# Side-chain changes in a minibinder against molybdopterin synthase catalytic subunit 1

Target, molybdopterin synthase catalytic subunit 1: MNYLKLTFDKLEVGEINDLVAHESCGAISLFVGTTRDNFDGKTVVLLEYEAYEAMALKTMNQICEELRARWPDIKHIGIHHRLGTVPVKEASVVIAVSSPHRKSSLEAVHFAIDELKKSVPVWKKEQYADGEGCSEWKENKECSWSKSHRDNHIL

Starting binder: HPSEQERKFRELAKMLAMFFKWLNRNVGPAPYEISPEGVKMELEFENPEAAEIVEEGMREVTEAMRKGDMDRAEALLDEAFDKLLEALRRQ

Every structure and outcome here reflects a computational model's view of the interface, not a laboratory measurement.

## Phe19 to Tyr

The starting binder served as the first template. Its Phe19, in helix 1, lay against target Met55 and was changed to Tyr. By the model's reckoning, the variant bound about as well as the template, which was kept. The binder shifted, but Tyr19 still met Met55, suggesting room for the hydroxyl.

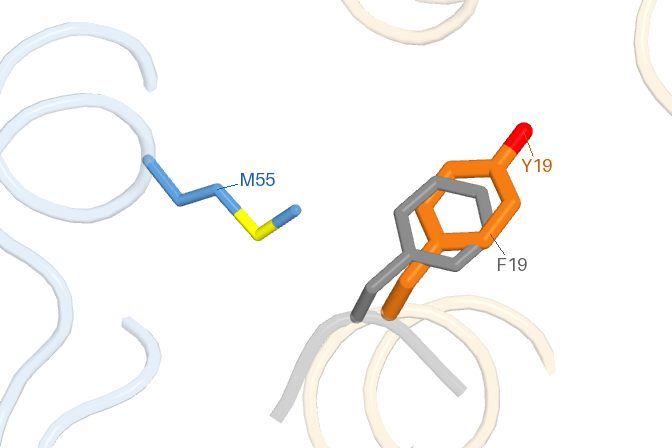
Phe19 to Tyr beside target Met55, with the old side chain gray, the new one orange and the target blue. Dashes in these pictures mark polar contacts in a single prediction; the text counts only contacts that most of the models share.

## Glu11 to Arg and Phe81 to His

Binder Glu11 had no steady partner, while Phe81, in helix 3, rested on target Met55, Lys58 and Thr59. The variant with Arg11 and His81 was predicted to be the weaker binder. It could not be placed reliably on the target. A more polar ring may have suited this patch poorly, but neither change was tested alone.

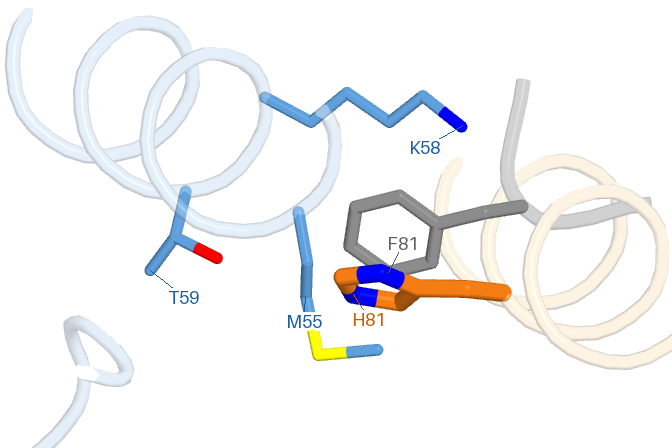
Phe81 to His, with target Met55, Lys58 and Thr59.

## Met15 to Asn and Lys21 to Asp

Binder Met15 touched target Tyr52, and binder Lys21 touched target Trp123. The computed outcome of changing them to Asn and Asp was a gain, and this variant became the template. Both residues kept their partners, while the binder moved and its Lys14 gained a hydrogen bond to the backbone of target Ala51. The shorter side chains may have let helix 1 settle differently, though their contributions could not be separated.

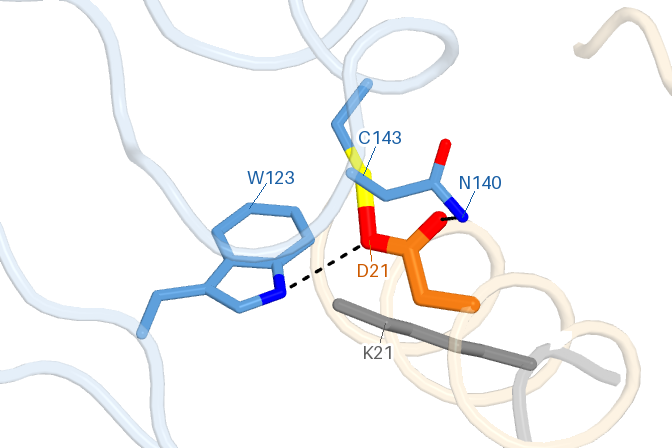
Lys21 to Asp, with target Trp123, Asn140 and Cys143.

## Asn15 to Phe and Arg89 to Trp

Phe replaced binder Asn15, which lay on target Tyr52, and Trp replaced Arg89, which grazed target Glu65. The model judged this variant a weaker binder than the template. Phe15 stayed on Tyr52 and Trp89 met target Gln62, but the binder shifted and lost the Lys14 hydrogen bond. Its Asp21 left target Trp123 and approached target Glu139, where like charges may have repelled.

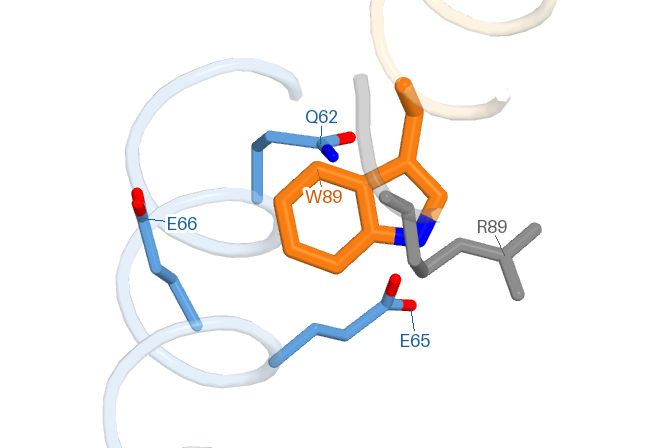
Arg89 to Trp, with target Gln62, Glu65 and Glu66.

## Arg89 to Lys

Binder Arg89, just within reach of target Glu65, was next changed to Lys. Predicted binding was neither stronger nor weaker, so the template stood. Lys89 formed a salt bridge with Glu65 and leaned on target Gln62, while binder Leu85 lost target Lys58, perhaps an even trade.

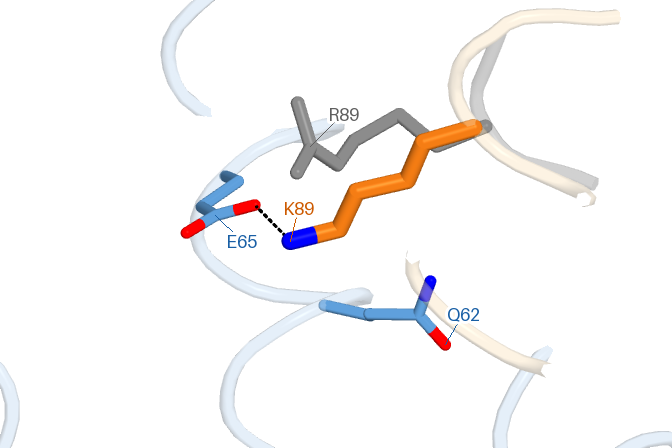
Arg89 to Lys, with target Gln62 and Glu65.

## Arg10 to Val and Asp21 to Leu

Binder Arg10 brushed target Leu155, and Asp21 sat against target Trp123. With Val and Leu in their places, the modelled outcome was a loss. Val10 found no steady partner, and although Leu21 kept Trp123, the binder moved. Its Lys14 again lost the bond to target Ala51, a plausible cost of the pair.

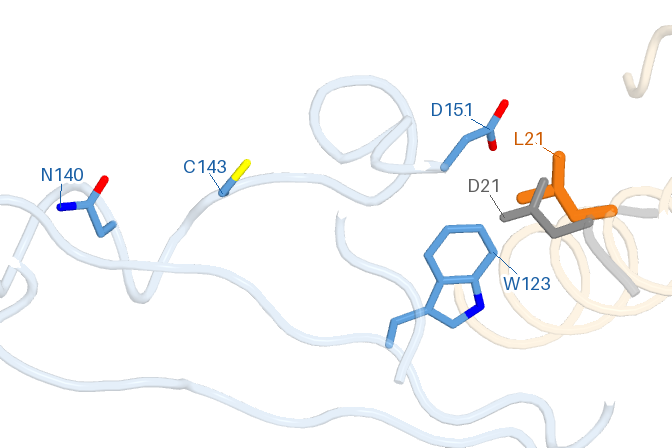
Asp21 to Leu, with target Trp123, Asn140, Cys143 and Asp151.

## Trp22 to His

Binder Trp22 touched target Met55, Thr59 and Ser119 and hydrogen-bonded to the Ser119 backbone. By the model's estimate, the His variant bound about as well as the template, and Trp was retained. His22 kept only the Ser119 interactions, and helix 3 lost some contacts as the binder shifted. New ones may have compensated, including binder Met18 against target Pro121 and a bond from binder Arg25 to the backbone of target Lys117.

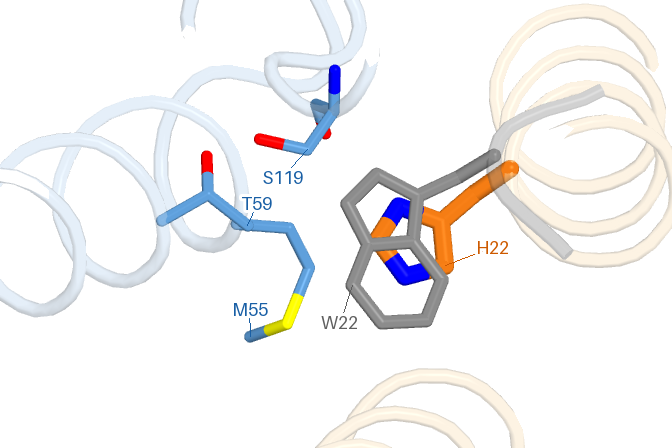
Trp22 to His, with target Met55, Thr59 and Ser119.

## Glu74 to Gln

Binder Glu74, in helix 3, only skimmed target Tyr52. The Gln variant was predicted to be the stronger binder and became the template. Gln74 hydrogen-bonded to Tyr52, suggesting that a neutral amide suited this spot better than a charge. The binder also shifted, bringing its Lys14 against target Glu50 and moving its Leu85 from target Lys58 to Gln62, while its Asp21 left target Trp123.

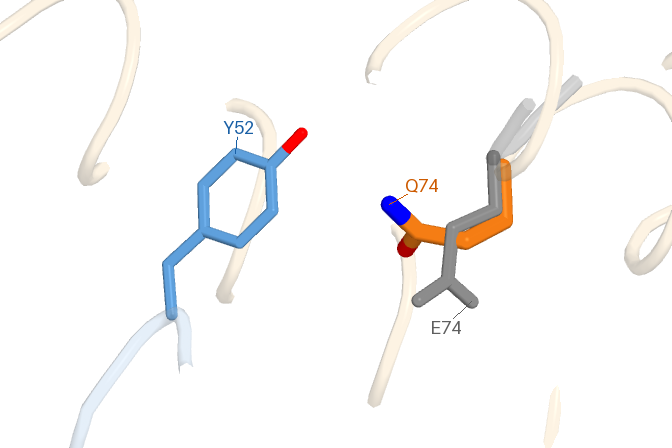
Glu74 to Gln, with target Tyr52.

## Met18 to Arg

Binder Met18 nestled among target Glu50, Ala51, Tyr52 and Trp123. The computed result of changing it to Arg was a large loss. Arg18 kept both aromatic partners and formed a salt bridge with Glu50, yet the binder shifted and its Lys14 lost the Ala51 bond. Salt bridges gained here and elsewhere apparently could not repay the cost of putting a charge in a largely nonpolar site.

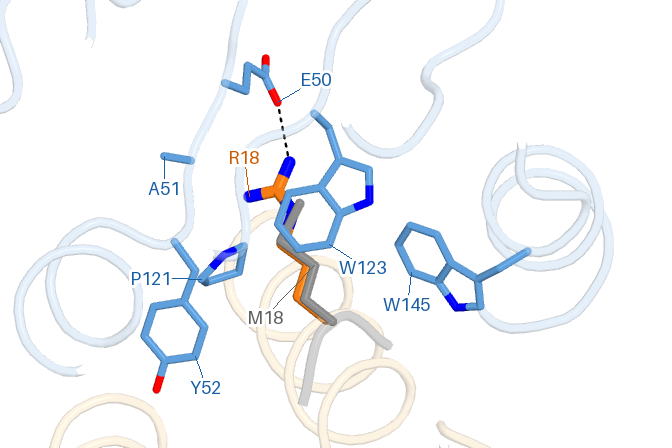
Met18 to Arg, with target Glu50, Ala51, Tyr52 and Trp123.

## Asp78 to Trp

Binder Asp78, in helix 3, touched target Tyr52 and hydrogen-bonded to it. The model rated the Trp variant a far weaker binder than the template. No dependable arrangement of the complex emerged, so any reason is tentative: the bulky ring may have crowded the interface while removing a hydrogen-bond acceptor.

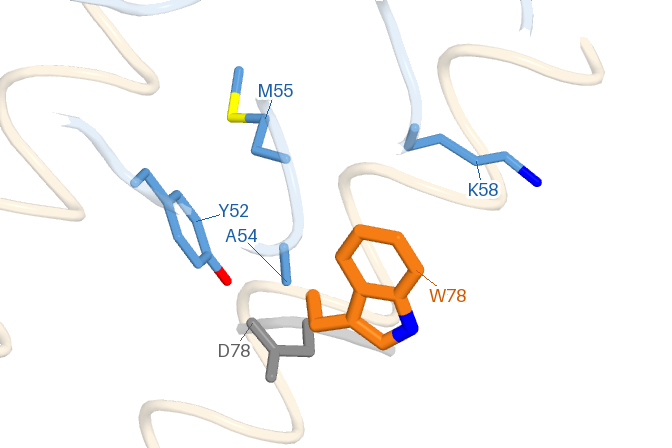
Asp78 to Trp, with target Tyr52, Ala54, Met55 and Lys58.

## Phe19 to Ile

Binder Phe19, still against target Met55, was changed to Ile. This variant was expected to bind more weakly than the template. Ile19 reached target Tyr52 as well as Met55, but binder Lys14 lost its bond to target Ala51. Since Tyr had been tolerated, a flat ring may fit here better than a branched chain.

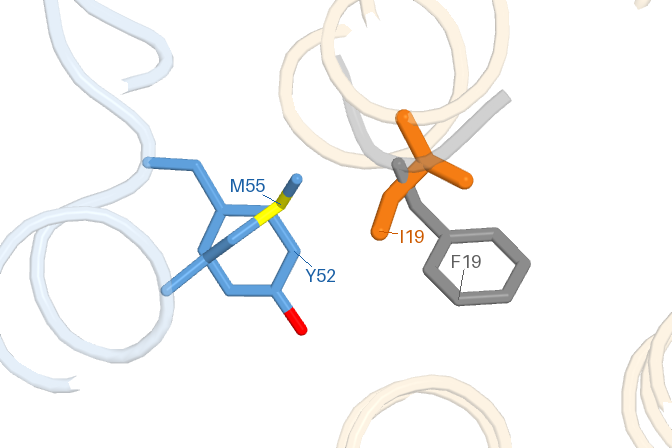
Phe19 to Ile, with target Tyr52 and Met55.

## Leu77 to Val

Binder Leu77, in helix 3, leaned on target Tyr52. The predicted outcome for Val was a wash, and the template kept Leu. Val77 touched the same ring, so a smaller nonpolar side chain seemed sufficient.

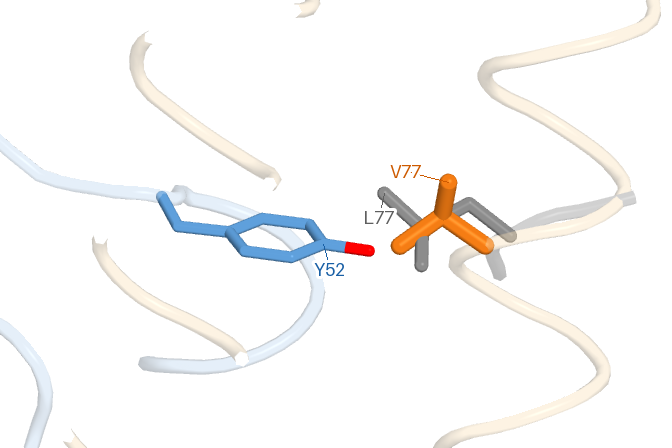
Leu77 to Val, with target Tyr52.

## Ala17 to Val and Arg25 to Asp

Binder Ala17 touched target Trp123, and Arg25 hydrogen-bonded to the backbone of target Lys118. In the model's view, the variant with Val17 and Asp25 roughly matched the template, which stayed. Val17 met target Arg150 and Ile154 instead, and Asp25 had no steady partner. New contacts from binder Tyr32 and Glu33 to target His153 and Leu155 may have offset the losses.

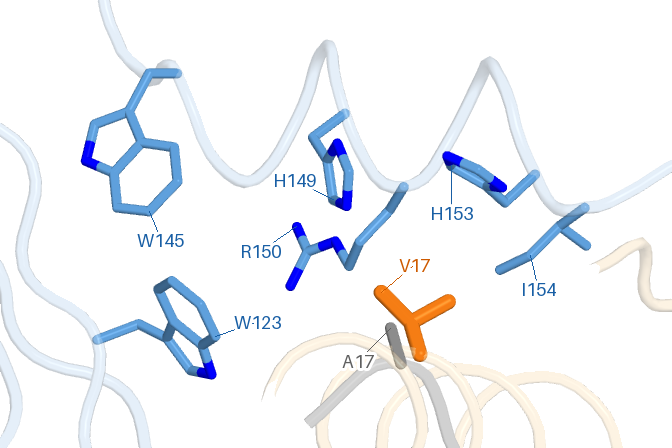
Ala17 to Val, with target Trp123, Arg150, His153 and Ile154.

## Met18 to His

Binder Met18, lying among target Glu50, Ala51, Tyr52 and Trp123, was changed to His. The variant was computed to be the weaker binder. His18 exchanged Glu50 for target Pro121 and kept the other partners, so the contacts offered little explanation. A rigid, polar ring may fill this site less well than flexible Met.

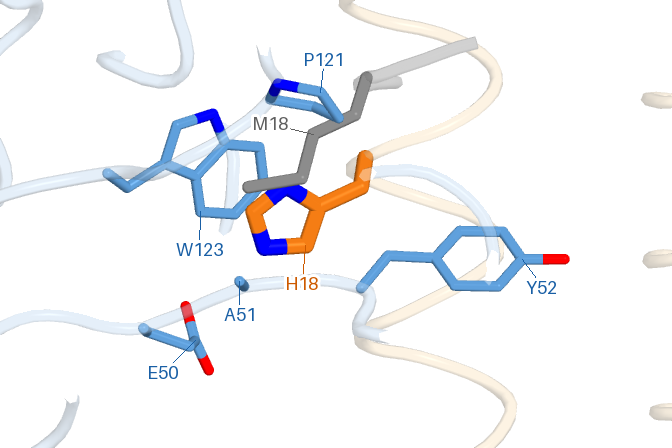
Met18 to His, with target Glu50, Ala51, Tyr52, Pro121 and Trp123.

## Leu77 to Lys

Lys replaced binder Leu77, the nonpolar neighbor of target Tyr52. Relative to the template, the modelled outcome was a large loss. The binder's placement was too uncertain to read contacts from. Given that Val had been tolerated, a long, charged side chain beside the ring was the likely problem.

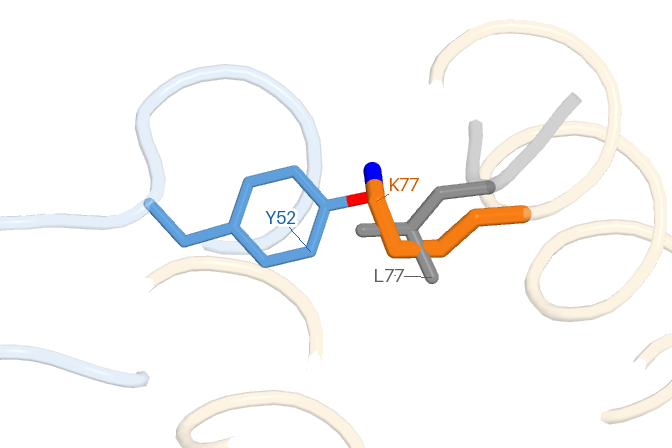
Leu77 to Lys, with target Tyr52.

## Phe81 to Val

Binder Phe81 spanned target Met55, Lys58 and Thr59. By the model's reckoning, the Val variant was a far stronger binder, and it became the template. Val81 sat against target Tyr52 and Met55, while binder Phe19, Asp21 and Leu85 picked up target Tyr52, Trp123 and Thr59, respectively. Less bulk, with nonpolar character preserved, probably let both helices fit more snugly.

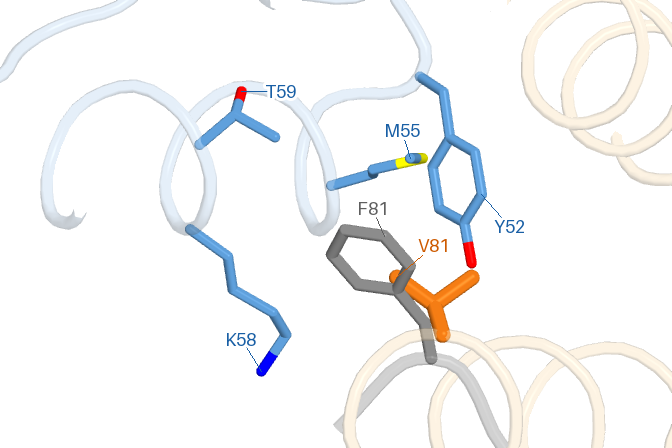
Phe81 to Val, with target Tyr52, Met55, Lys58 and Thr59.

## Trp22 to His and Tyr32 to Asp

Binder Trp22 touched target Met55 and bonded to the backbone of target Ser119, while Tyr32, in the binder's first strand, grazed target Arg150. The variant with His22 and Asp32 was predicted to bind far more weakly. It yielded no trustworthy complex. His22 alone had been neutral on an earlier template, so the cause could have been Asp32, the pairing or a greater reliance on Trp22 in this template.

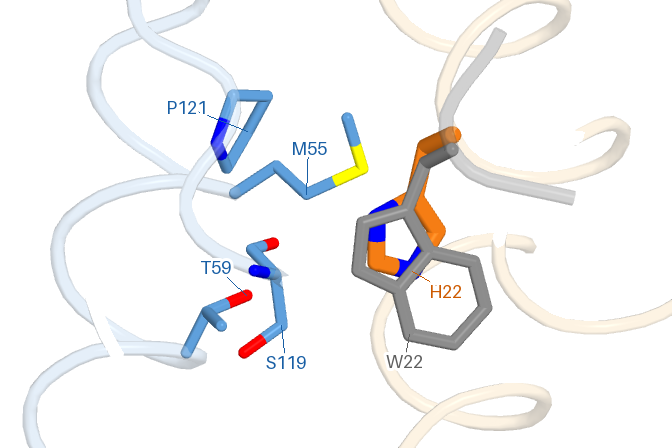
Trp22 to His, with target Met55, Thr59, Ser119 and Pro121.

## Met18 to Tyr and Phe19 to Trp

Binder Met18 contacted target Glu50, Ala51, Tyr52 and Trp123, and Phe19 contacted target Tyr52 and Met55. The computed outcome of enlarging them to Tyr and Trp was a large loss. Both kept their partners, and Tyr18 even hydrogen-bonded to Glu50 and reached target Trp145. Binder Lys14, however, lost Glu50 and its Ala51 bond, suggesting that the combined bulk disturbed the neighboring fit.

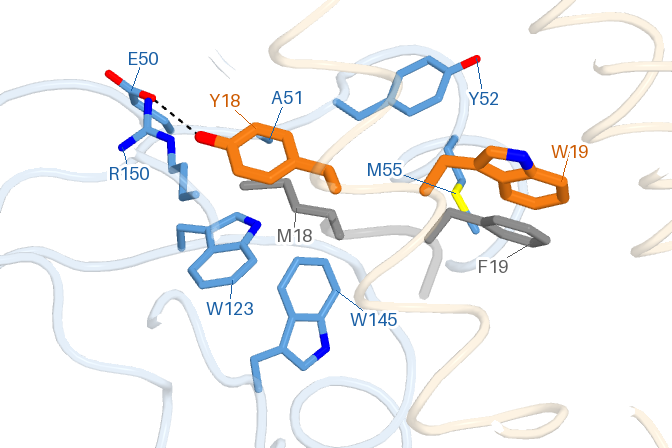
Met18 to Tyr and Phe19 to Trp, with target Glu50, Tyr52, Met55, Trp123 and Trp145.

## What the predictions favor

The best design carried Met15 to Asn, Lys21 to Asp, Glu74 to Gln and Phe81 to Val. It was predicted to bind far better than the start, with a confidently modelled interface.

Its sequence: HPSEQERKFRELAKNLAMFFDWLNRNVGPAPYEISPEGVKMELEFENPEAAEIVEEGMREVTEAMRKGDMDRAQALLDEAVDKLLEALRRQ

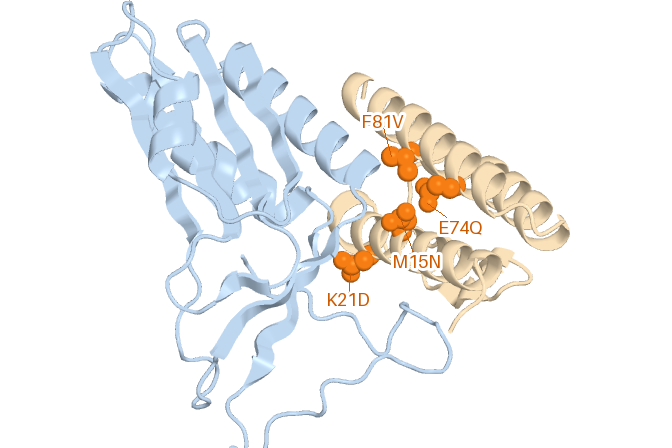
The final complex, with the target pale blue, the binder pale orange and side chains that differ from the start as orange spheres.

The predictions favor a binder whose helices 1 and 3 cover target Tyr52, Met55 and Trp123 with well-sized nonpolar side chains: flexible Met at 18, Phe or possibly Tyr at 19, Leu or Val at 77, and compact Val at 81. Binder Trp22 extends this core and bonds to the backbone of target Ser119.

Around the core, they favor polar binder residues: Asn15 and Asp21 as a pair, neutral Gln74, and Asp78 bonded to target Tyr52. Binder Asp82 and Arg89 complement target Lys58 and Glu65. The bond from binder Lys14 to the backbone of target Ala51 appears worth preserving, since several variants with weaker predicted binding lost it.

The predictions argue against positive charge at binder positions 18 and 77, rings at 18, and a bulky aromatic at 78. Extra contacts alone did not ensure a gain, and the largest predicted improvement came from making a side chain smaller.